Replacements in a minibinder against a TfoX N-terminal domain protein

The target is a bacterial protein containing a TfoX N-terminal domain.

Target sequence: MADDSFKNYVLDQLSTLPELRAKAMFGGVGLYQGARFFGILFAGRLYFKVSDNSRAAYVAHGMTPFTYTRGERTMTMSYYEVPVAVLDNREELIVWATQAIQAASTSAAKTPAKRPSRSASRRSRKG

The starting design is a helical minibinder of 79 residues: SISNMIEALEEMYEEVDDPELKDFLEQFISILKARQNGEPYEALSNRELIVARLFVSDVEPENPEYAKLIRRVLKYIKN

Computed backbone of the complex, before any changes:
């Protein structure tokens, strides 16, 4: 497939991460550690999940987020492009990937938005 | 069935607060209704489908049933 060389390069650079998985999706590749989605390969670029703490480093490198369009609006995600200088430095890339995995775990650990227990039985039926 | 997915998506829409997730739920419902009626519909882009897959990961810890619903809808829409 087109871009297989970029995908293979990225996976090789990340190869020391435990439980690294790559799954094709919708014209790109999703990167996981175990079940945790932390990265996107799309259109020849690598994006990592960011947190409030890690975003500044990406911005300082002039990186921008993964976006999509909805009607006339451009929507942004909390996934930022990884700078080439970082991608090409395995030790630094692993640090940034570990931060992305942490950011993905923190997002997943948000307080559950659980509805109050079902009150359906309180909901009387009309007779 | 497609009707069951639509009903479940409509219930999910009323319960979630995230505006972006709600927008995707509306798009899912619109696509499913159009397919049910044999009508044309606007396909989601690859970027949009990736984002929808991200919602699965974000939602699953809080509500595994909603994550399963999104997963099922995505598989159906891709066919």
């Amino acid at each position: 497939m087109a871009d297989d060389s970029f995908k293979n390069y990225v996976l090789d650079q990340l190869s020391t991460l435990p439980e690294l998985r790559a799954k094709a999706m919708f014209g790109g590749v999703g990167l996981y550690q175990g079940a945790r989605f932390f990265g996107i390969l799309f259109a020849g670029r690598l994006y990592f999940k960011v947190s409030d703490n890690s975003r500044a480093a990406y911005v300082a490198h002039g990186m921008t987020p993964f976006t999509y369009t909805r009607g006339e609006r451009t929507m942004t995600m909390s996934y930022y492009e990884v700078p080439v200088a970082v991608l090409d430095n395995r030790e630094e890339l692993i640090v940034w990937a570990t931060q992305a995995i942490q950011a993905a775990s923190t997002s997943a650990a948000k307080t559950p938005a659980k509805r109050p227990s079902r009150s359906a039985s309180r909901r009387s039926r009309k007779g | 069935s497609i009707s069951n997915m639509i009903e479940a998506l409509e219930e999910m829409y009323e319960e979630v607060d995230d505006p972006e997730l709600k927008d995707f739920l509306e798009q899912f419902i619109s696509i499913l209704k159009a397919r049910q009626n044999g009508e044309p519909y606007e396909a989601l882009s690859n970027r949009e489908l990736i984002v929808a897959r991200l919602f699965v990961s974000d939602v699953e810890p809080e509500n595994p049933e909603y994550a399963k619903l999104i997963r099922r809808v995505l598989k159906y829409i891709k066919n």

The site is a largely hydrophobic surface of target strands and loops, including M25, F26, F37, F42, F66, Y68 and M77, with R70 nearby. Binder helix 3 lies across it, flanked by helix 2. All structures and binding outcomes here come from computation, not measurement. Each design is made from and compared with the best so far, called the reference.

1. In our computational screen, P61A is predicted to leave binding essentially unchanged. The proline in binder helix 3 only grazes target R36 and A108, while alanine rests against A108. That small contact brings no evident benefit, and the starting design remains the reference.

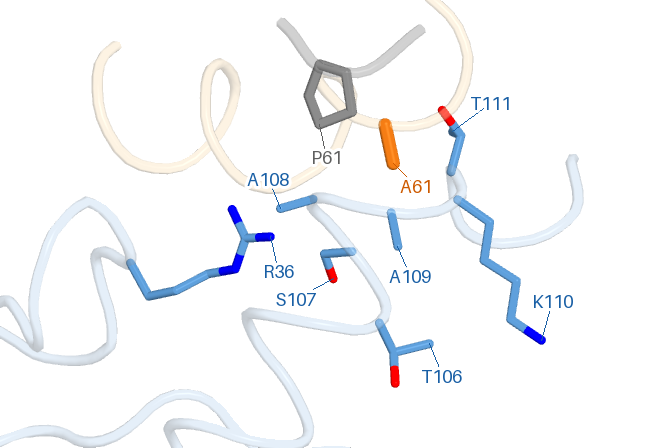
P61A near target R36 and A108, with the old side chain gray, the new one orange and target residues blue. Only one of the repeated predictions is pictured each time, with dashes for its possible hydrogen bonds; the text goes by what most predictions agree on, which may be fewer bonds.

2. In the N46W variant, modelled recognition of the target is poorer. Binder N46, in helix 3, hydrogen-bonds to the backbone of target F26 and lies against F26 and F42. Tryptophan touches both rings and G27 but loses the bond, and binder I50 leaves F26. Bulk seems a poor substitute for the small amide.

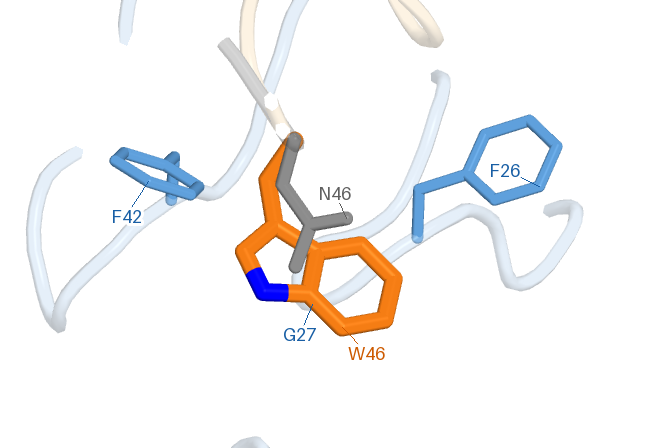
N46W with target F26, G27 and F42.

3. For E15D, the predicted outcome is no real change in affinity. The glutamate in binder helix 1 lies against target R115, whereas the shorter aspartate merely brushes K114. This contact with the target's basic tail appears dispensable.

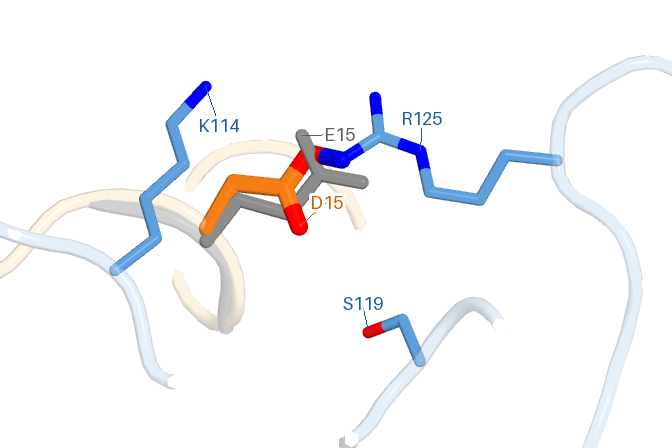
E15D near target K114, with the old binder overlaid on the new pose.

4. With E20W, the binder is expected to hold the target much as before. The glutamate in helix 2 skims target Y68, M75, T76 and M77. Tryptophan settles against Y68, R73, T74 and M75, but the pose shifts and binder N46 loses its hydrogen bond. Gains and losses may cancel.

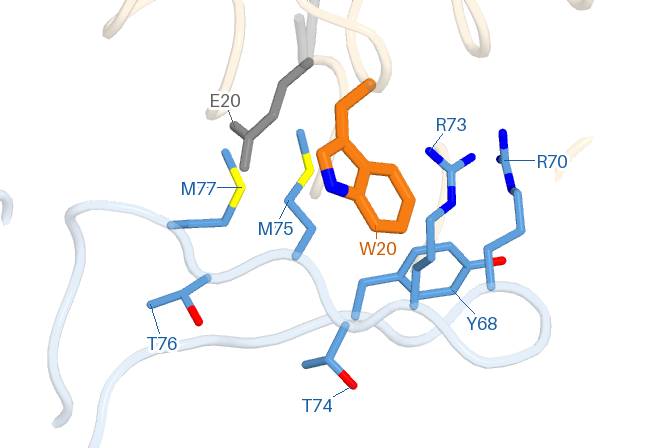
E20W with target Y68, R73, T74 and M75.

5. In silico, the N46Q variant's affinity declines relative to the reference. Glutamine keeps the amide but is one carbon longer. The pose shifts, and it retains target F42 while losing both the packing and the hydrogen bond at F26. Together with N46W, this suggests that asparagine's short reach suits the position.

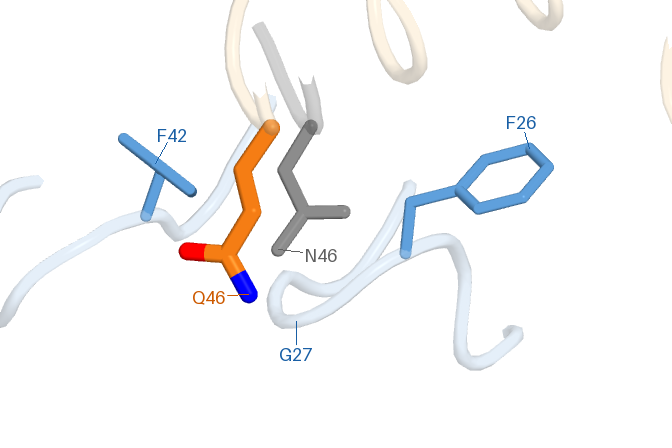
N46Q with target F26, G27 and F42.

6. E20L is predicted to leave binding about where it was. Leucine trades glutamate's glancing contacts for packing against target M75. Binder D58 gains a salt bridge to target K49, while binder N46 again loses its hydrogen bond. Neither hydrophobic replacement at position 20 pays off, and neither is kept.

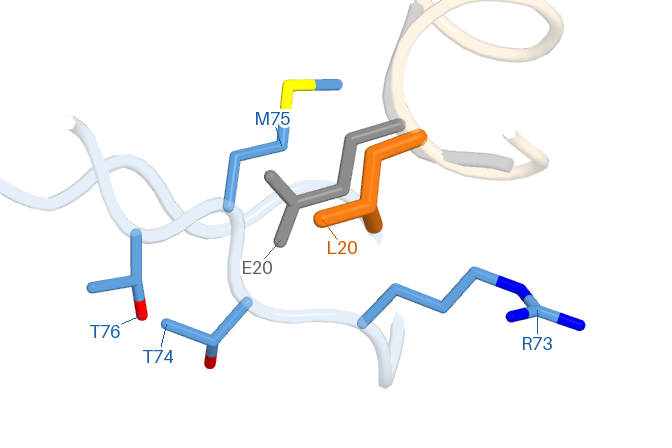
E20L near target M75 and T76, with the old binder overlaid on the new pose.

7. In the D23Q variant, predicted recognition is better. The aspartate in binder helix 2 forms a salt bridge with target R70; the longer, neutral glutamine instead lies along R73 and M75. In the shifted pose, binder R47 reaches target Y68, and binder L54 reaches target I40 and F66. This reseating may explain the gain, which comes despite loss of the N46 hydrogen bond. D23Q becomes the reference.

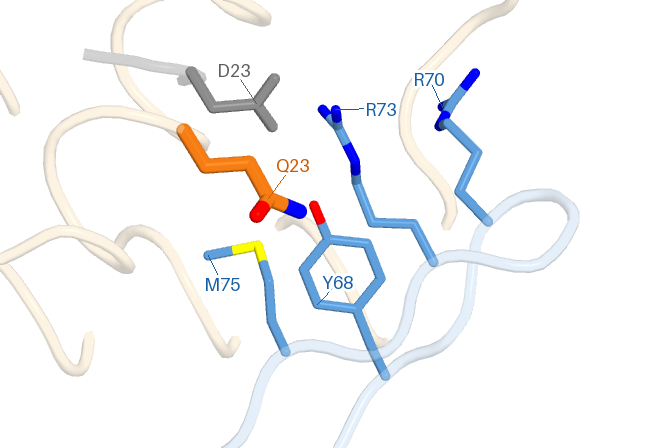
D23Q with target R70, R73 and M75.

8. For L44F with I50V, the predicted outcome is little change in affinity. In a binder loop, phenylalanine lies against target R70, which leucine only grazed. In helix 3, the smaller valine keeps target M25, F42 and F66 but gives up F26. The pose shifts, and the two effects cannot be separated. The reference stands.

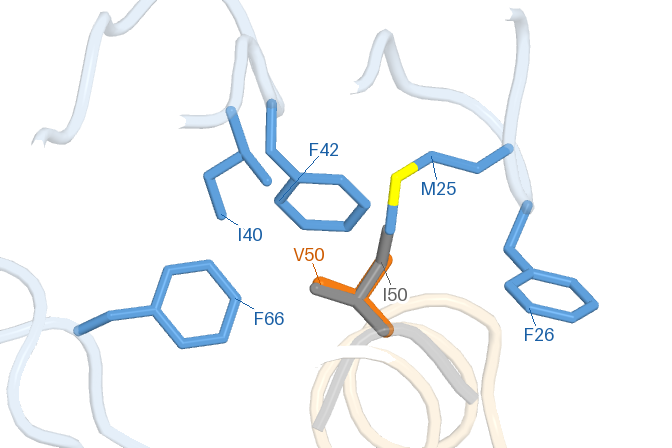
I50V with target M25, F26, F42 and F66.

9. With R47E, the binder is expected to bind far less avidly. The arginine in helix 3 stretches across target F42, F66 and Y68 and hydrogen-bonds to the T67 backbone. Glutamate retains only F42, and as the pose shifts, binder F24, Q27 and V51 also lose contacts. A long cationic side chain plausibly suits these aromatic rings and a backbone carbonyl much better than a shorter acid does.

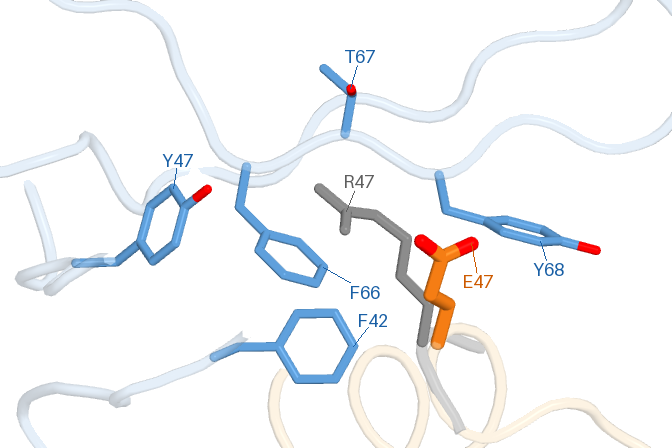
R47E with target F42, F66, T67 and Y68.

10. In silico, the L54A variant's affinity improves over the reference. The leucine in binder helix 3 touches target F37, I40, F66, M77 and Y79; alanine keeps just F37 and Y79. The pose shifts, and binder E20 gains hydrogen bonds to target S78. Less bulk may let the helices sit more favorably. L54A is carried forward.

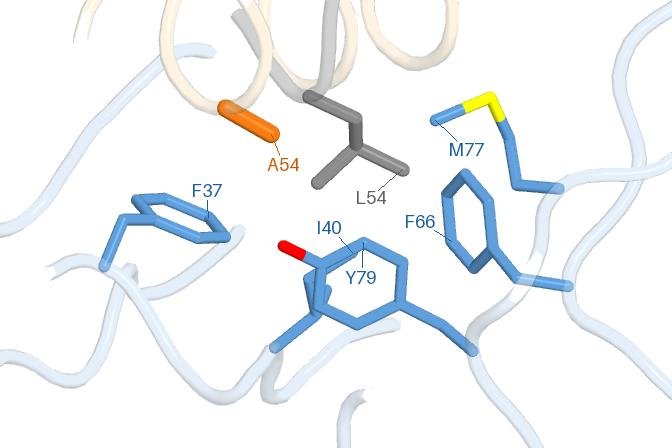
L54A with target F37, I40, F66, M77 and Y79.

11. In our computational screen, L49K with K78N is predicted to strengthen binding. Lysine at binder position 49, in helix 3, lies against target F26 just as leucine did. At position 78, in helix 4, old and new side chains both only brush that ring. The contacts do not explain the gain, and neither replacement can be credited alone. Both enter the reference.

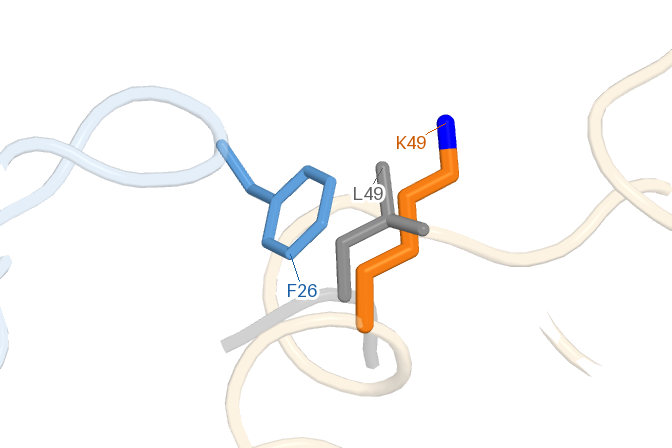
L49K beside target F26.

12. In the M12A variant, modelled recognition is poorer. Neither side chain at this helix 1 position contacts the target consistently, so the interface offers no explanation. Methionine may help support the binder's own fold.

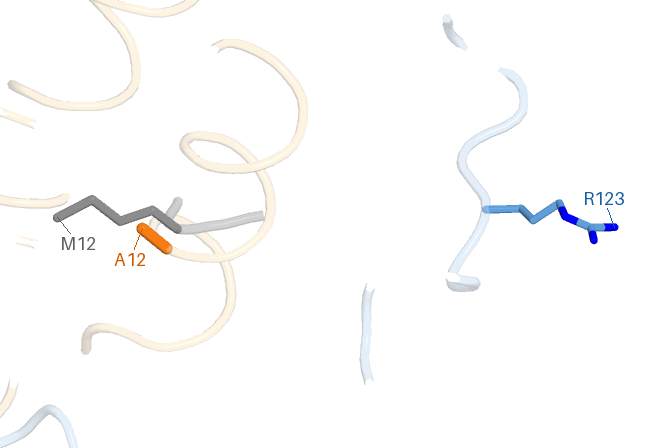
M12A with target R123.

13. For A54F, the predicted outcome is a loss of affinity. Phenylalanine keeps alanine's contacts with target F37 and Y79 and adds M77, while binder P61 leaves target A108. Alanine now outperforms both leucine and phenylalanine here, suggesting that space is limited. A54 stays.

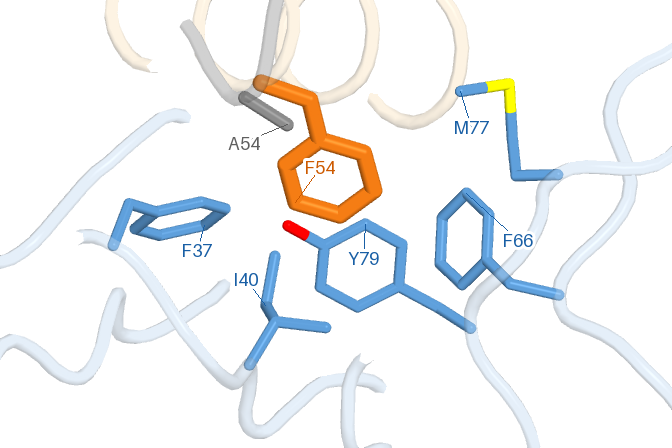
A54F with target F37, M77 and Y79.

14. With E15Q, the binder is expected to bind about as before. In the reference, this glutamate grazes target P112; glutamine grazes K114 instead. Removing the charge seems to matter as little as shortening the side chain did.

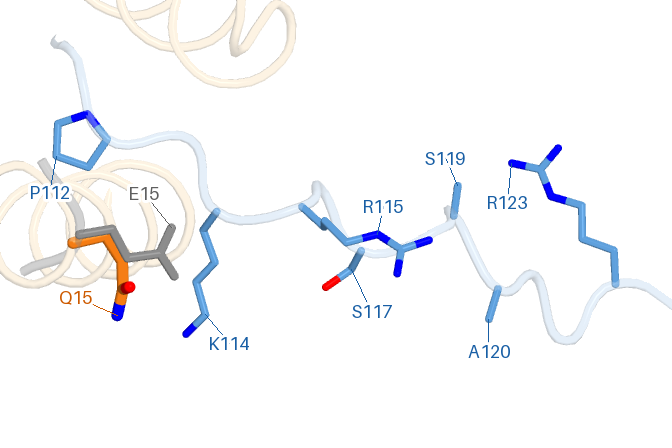
E15Q near target P112 and K114.

15. In silico, the affinity of the E7D and F24L variant falls below the reference. Position 7, in binder helix 1, has no stable target contact in either form. In helix 2, F24 rests against target Y68, a contact leucine fails to hold, and binder I31 also leaves target R70. The lost aromatic pairing is a plausible cause, though F24L is not tested alone.

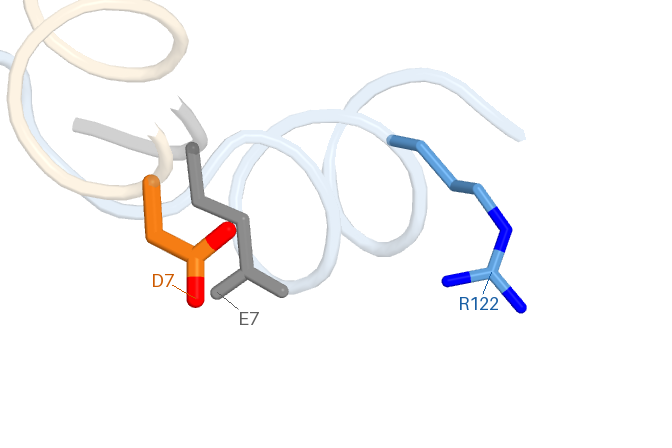
E7D with target R122.

16. E14A with L44E is predicted to weaken binding. Position 14, in binder helix 1, makes no lasting target contact before or after. At loop position 44, glutamate only skims target R70, as leucine did, and forms no salt bridge. Binder Q27 and R47 even gain contacts with target Y68, so the interface leaves this decline unexplained.

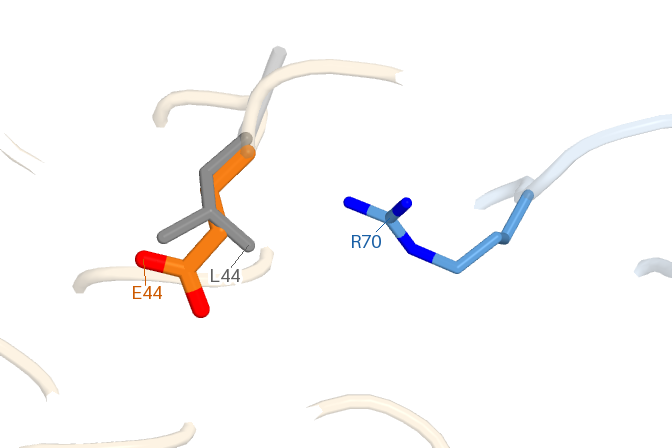
L44E near target R70.

17. In the R53K variant, predicted recognition is intact. Both residues lie against target M25 and F26 from binder helix 3, so either long basic side chain appears adequate. The reference keeps arginine.

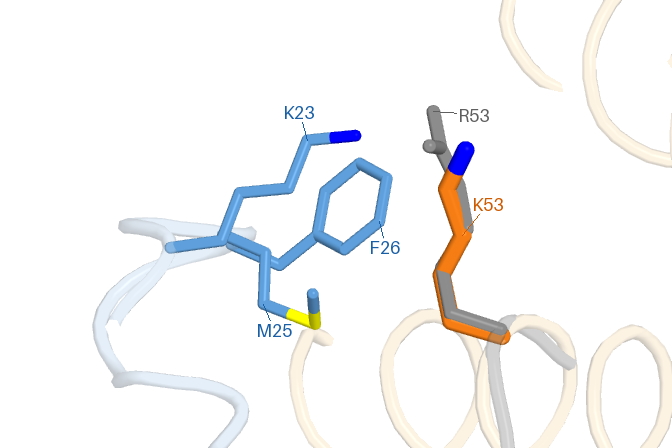
R53K with target M25 and F26.

18. For V51A, the predicted outcome is a gain of affinity. The valine in binder helix 3 touches target F66, Y68 and M77; alanine keeps Y68 and M77. Binder E20 gains a hydrogen bond to target T76, and binder Q27 moves from target R70 to M75. As at position 54, a smaller side chain may ease the fit of neighboring helix 2. V51A is kept.

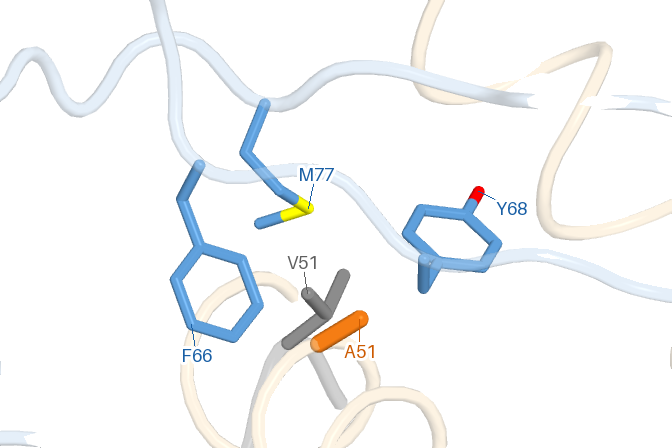
V51A with target F66, Y68 and M77.

The best design overall carries D23Q, L49K, V51A, L54A and K78N. It is predicted to bind far better than the starting design, with a confidently modelled interface.

Final sequence: SISNMIEALEEMYEEVDDPELKQFLEQFISILKARQNGEPYEALSNREKIAARAFVSDVEPENPEYAKLIRRVLKYINN

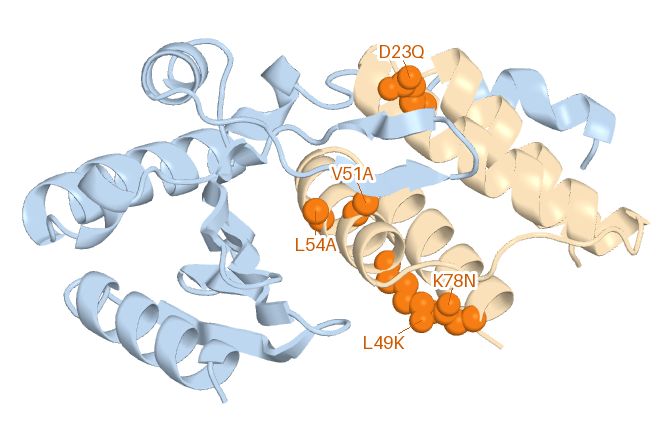
The final complex, with the target pale blue, the binder pale orange and side chains that differ from the start as orange spheres.

The predictions favor a binder whose helix 3 combines a few well-placed side chains with room for the target's hydrophobic surface. Position 47 wants arginine across target F42, F66 and Y68, bonded to the T67 backbone. Position 46 prefers asparagine beside target F26, where its hydrogen bond is present in the final model. Binder I50 covers the patch around target M25, F26 and F42, and binder E48 pairs with target R70. Positions 51 and 54 do best as alanine, while 53 accepts arginine or lysine. Binder K49 and N78 are supported only as a pair.

In helix 2, the models favor glutamine at 23 against target M75, and probably an aromatic ring at 24 against target Y68. Binder E20 ends up hydrogen-bonded to target T76 and S78, although hydrophobic replacements were tolerated earlier. Positions 15 and 61 appear permissive. The predictions argue against glutamate at 47, larger residues at 46, bulk at 51 or 54, and trimming binder M12 merely because it lies outside the interface.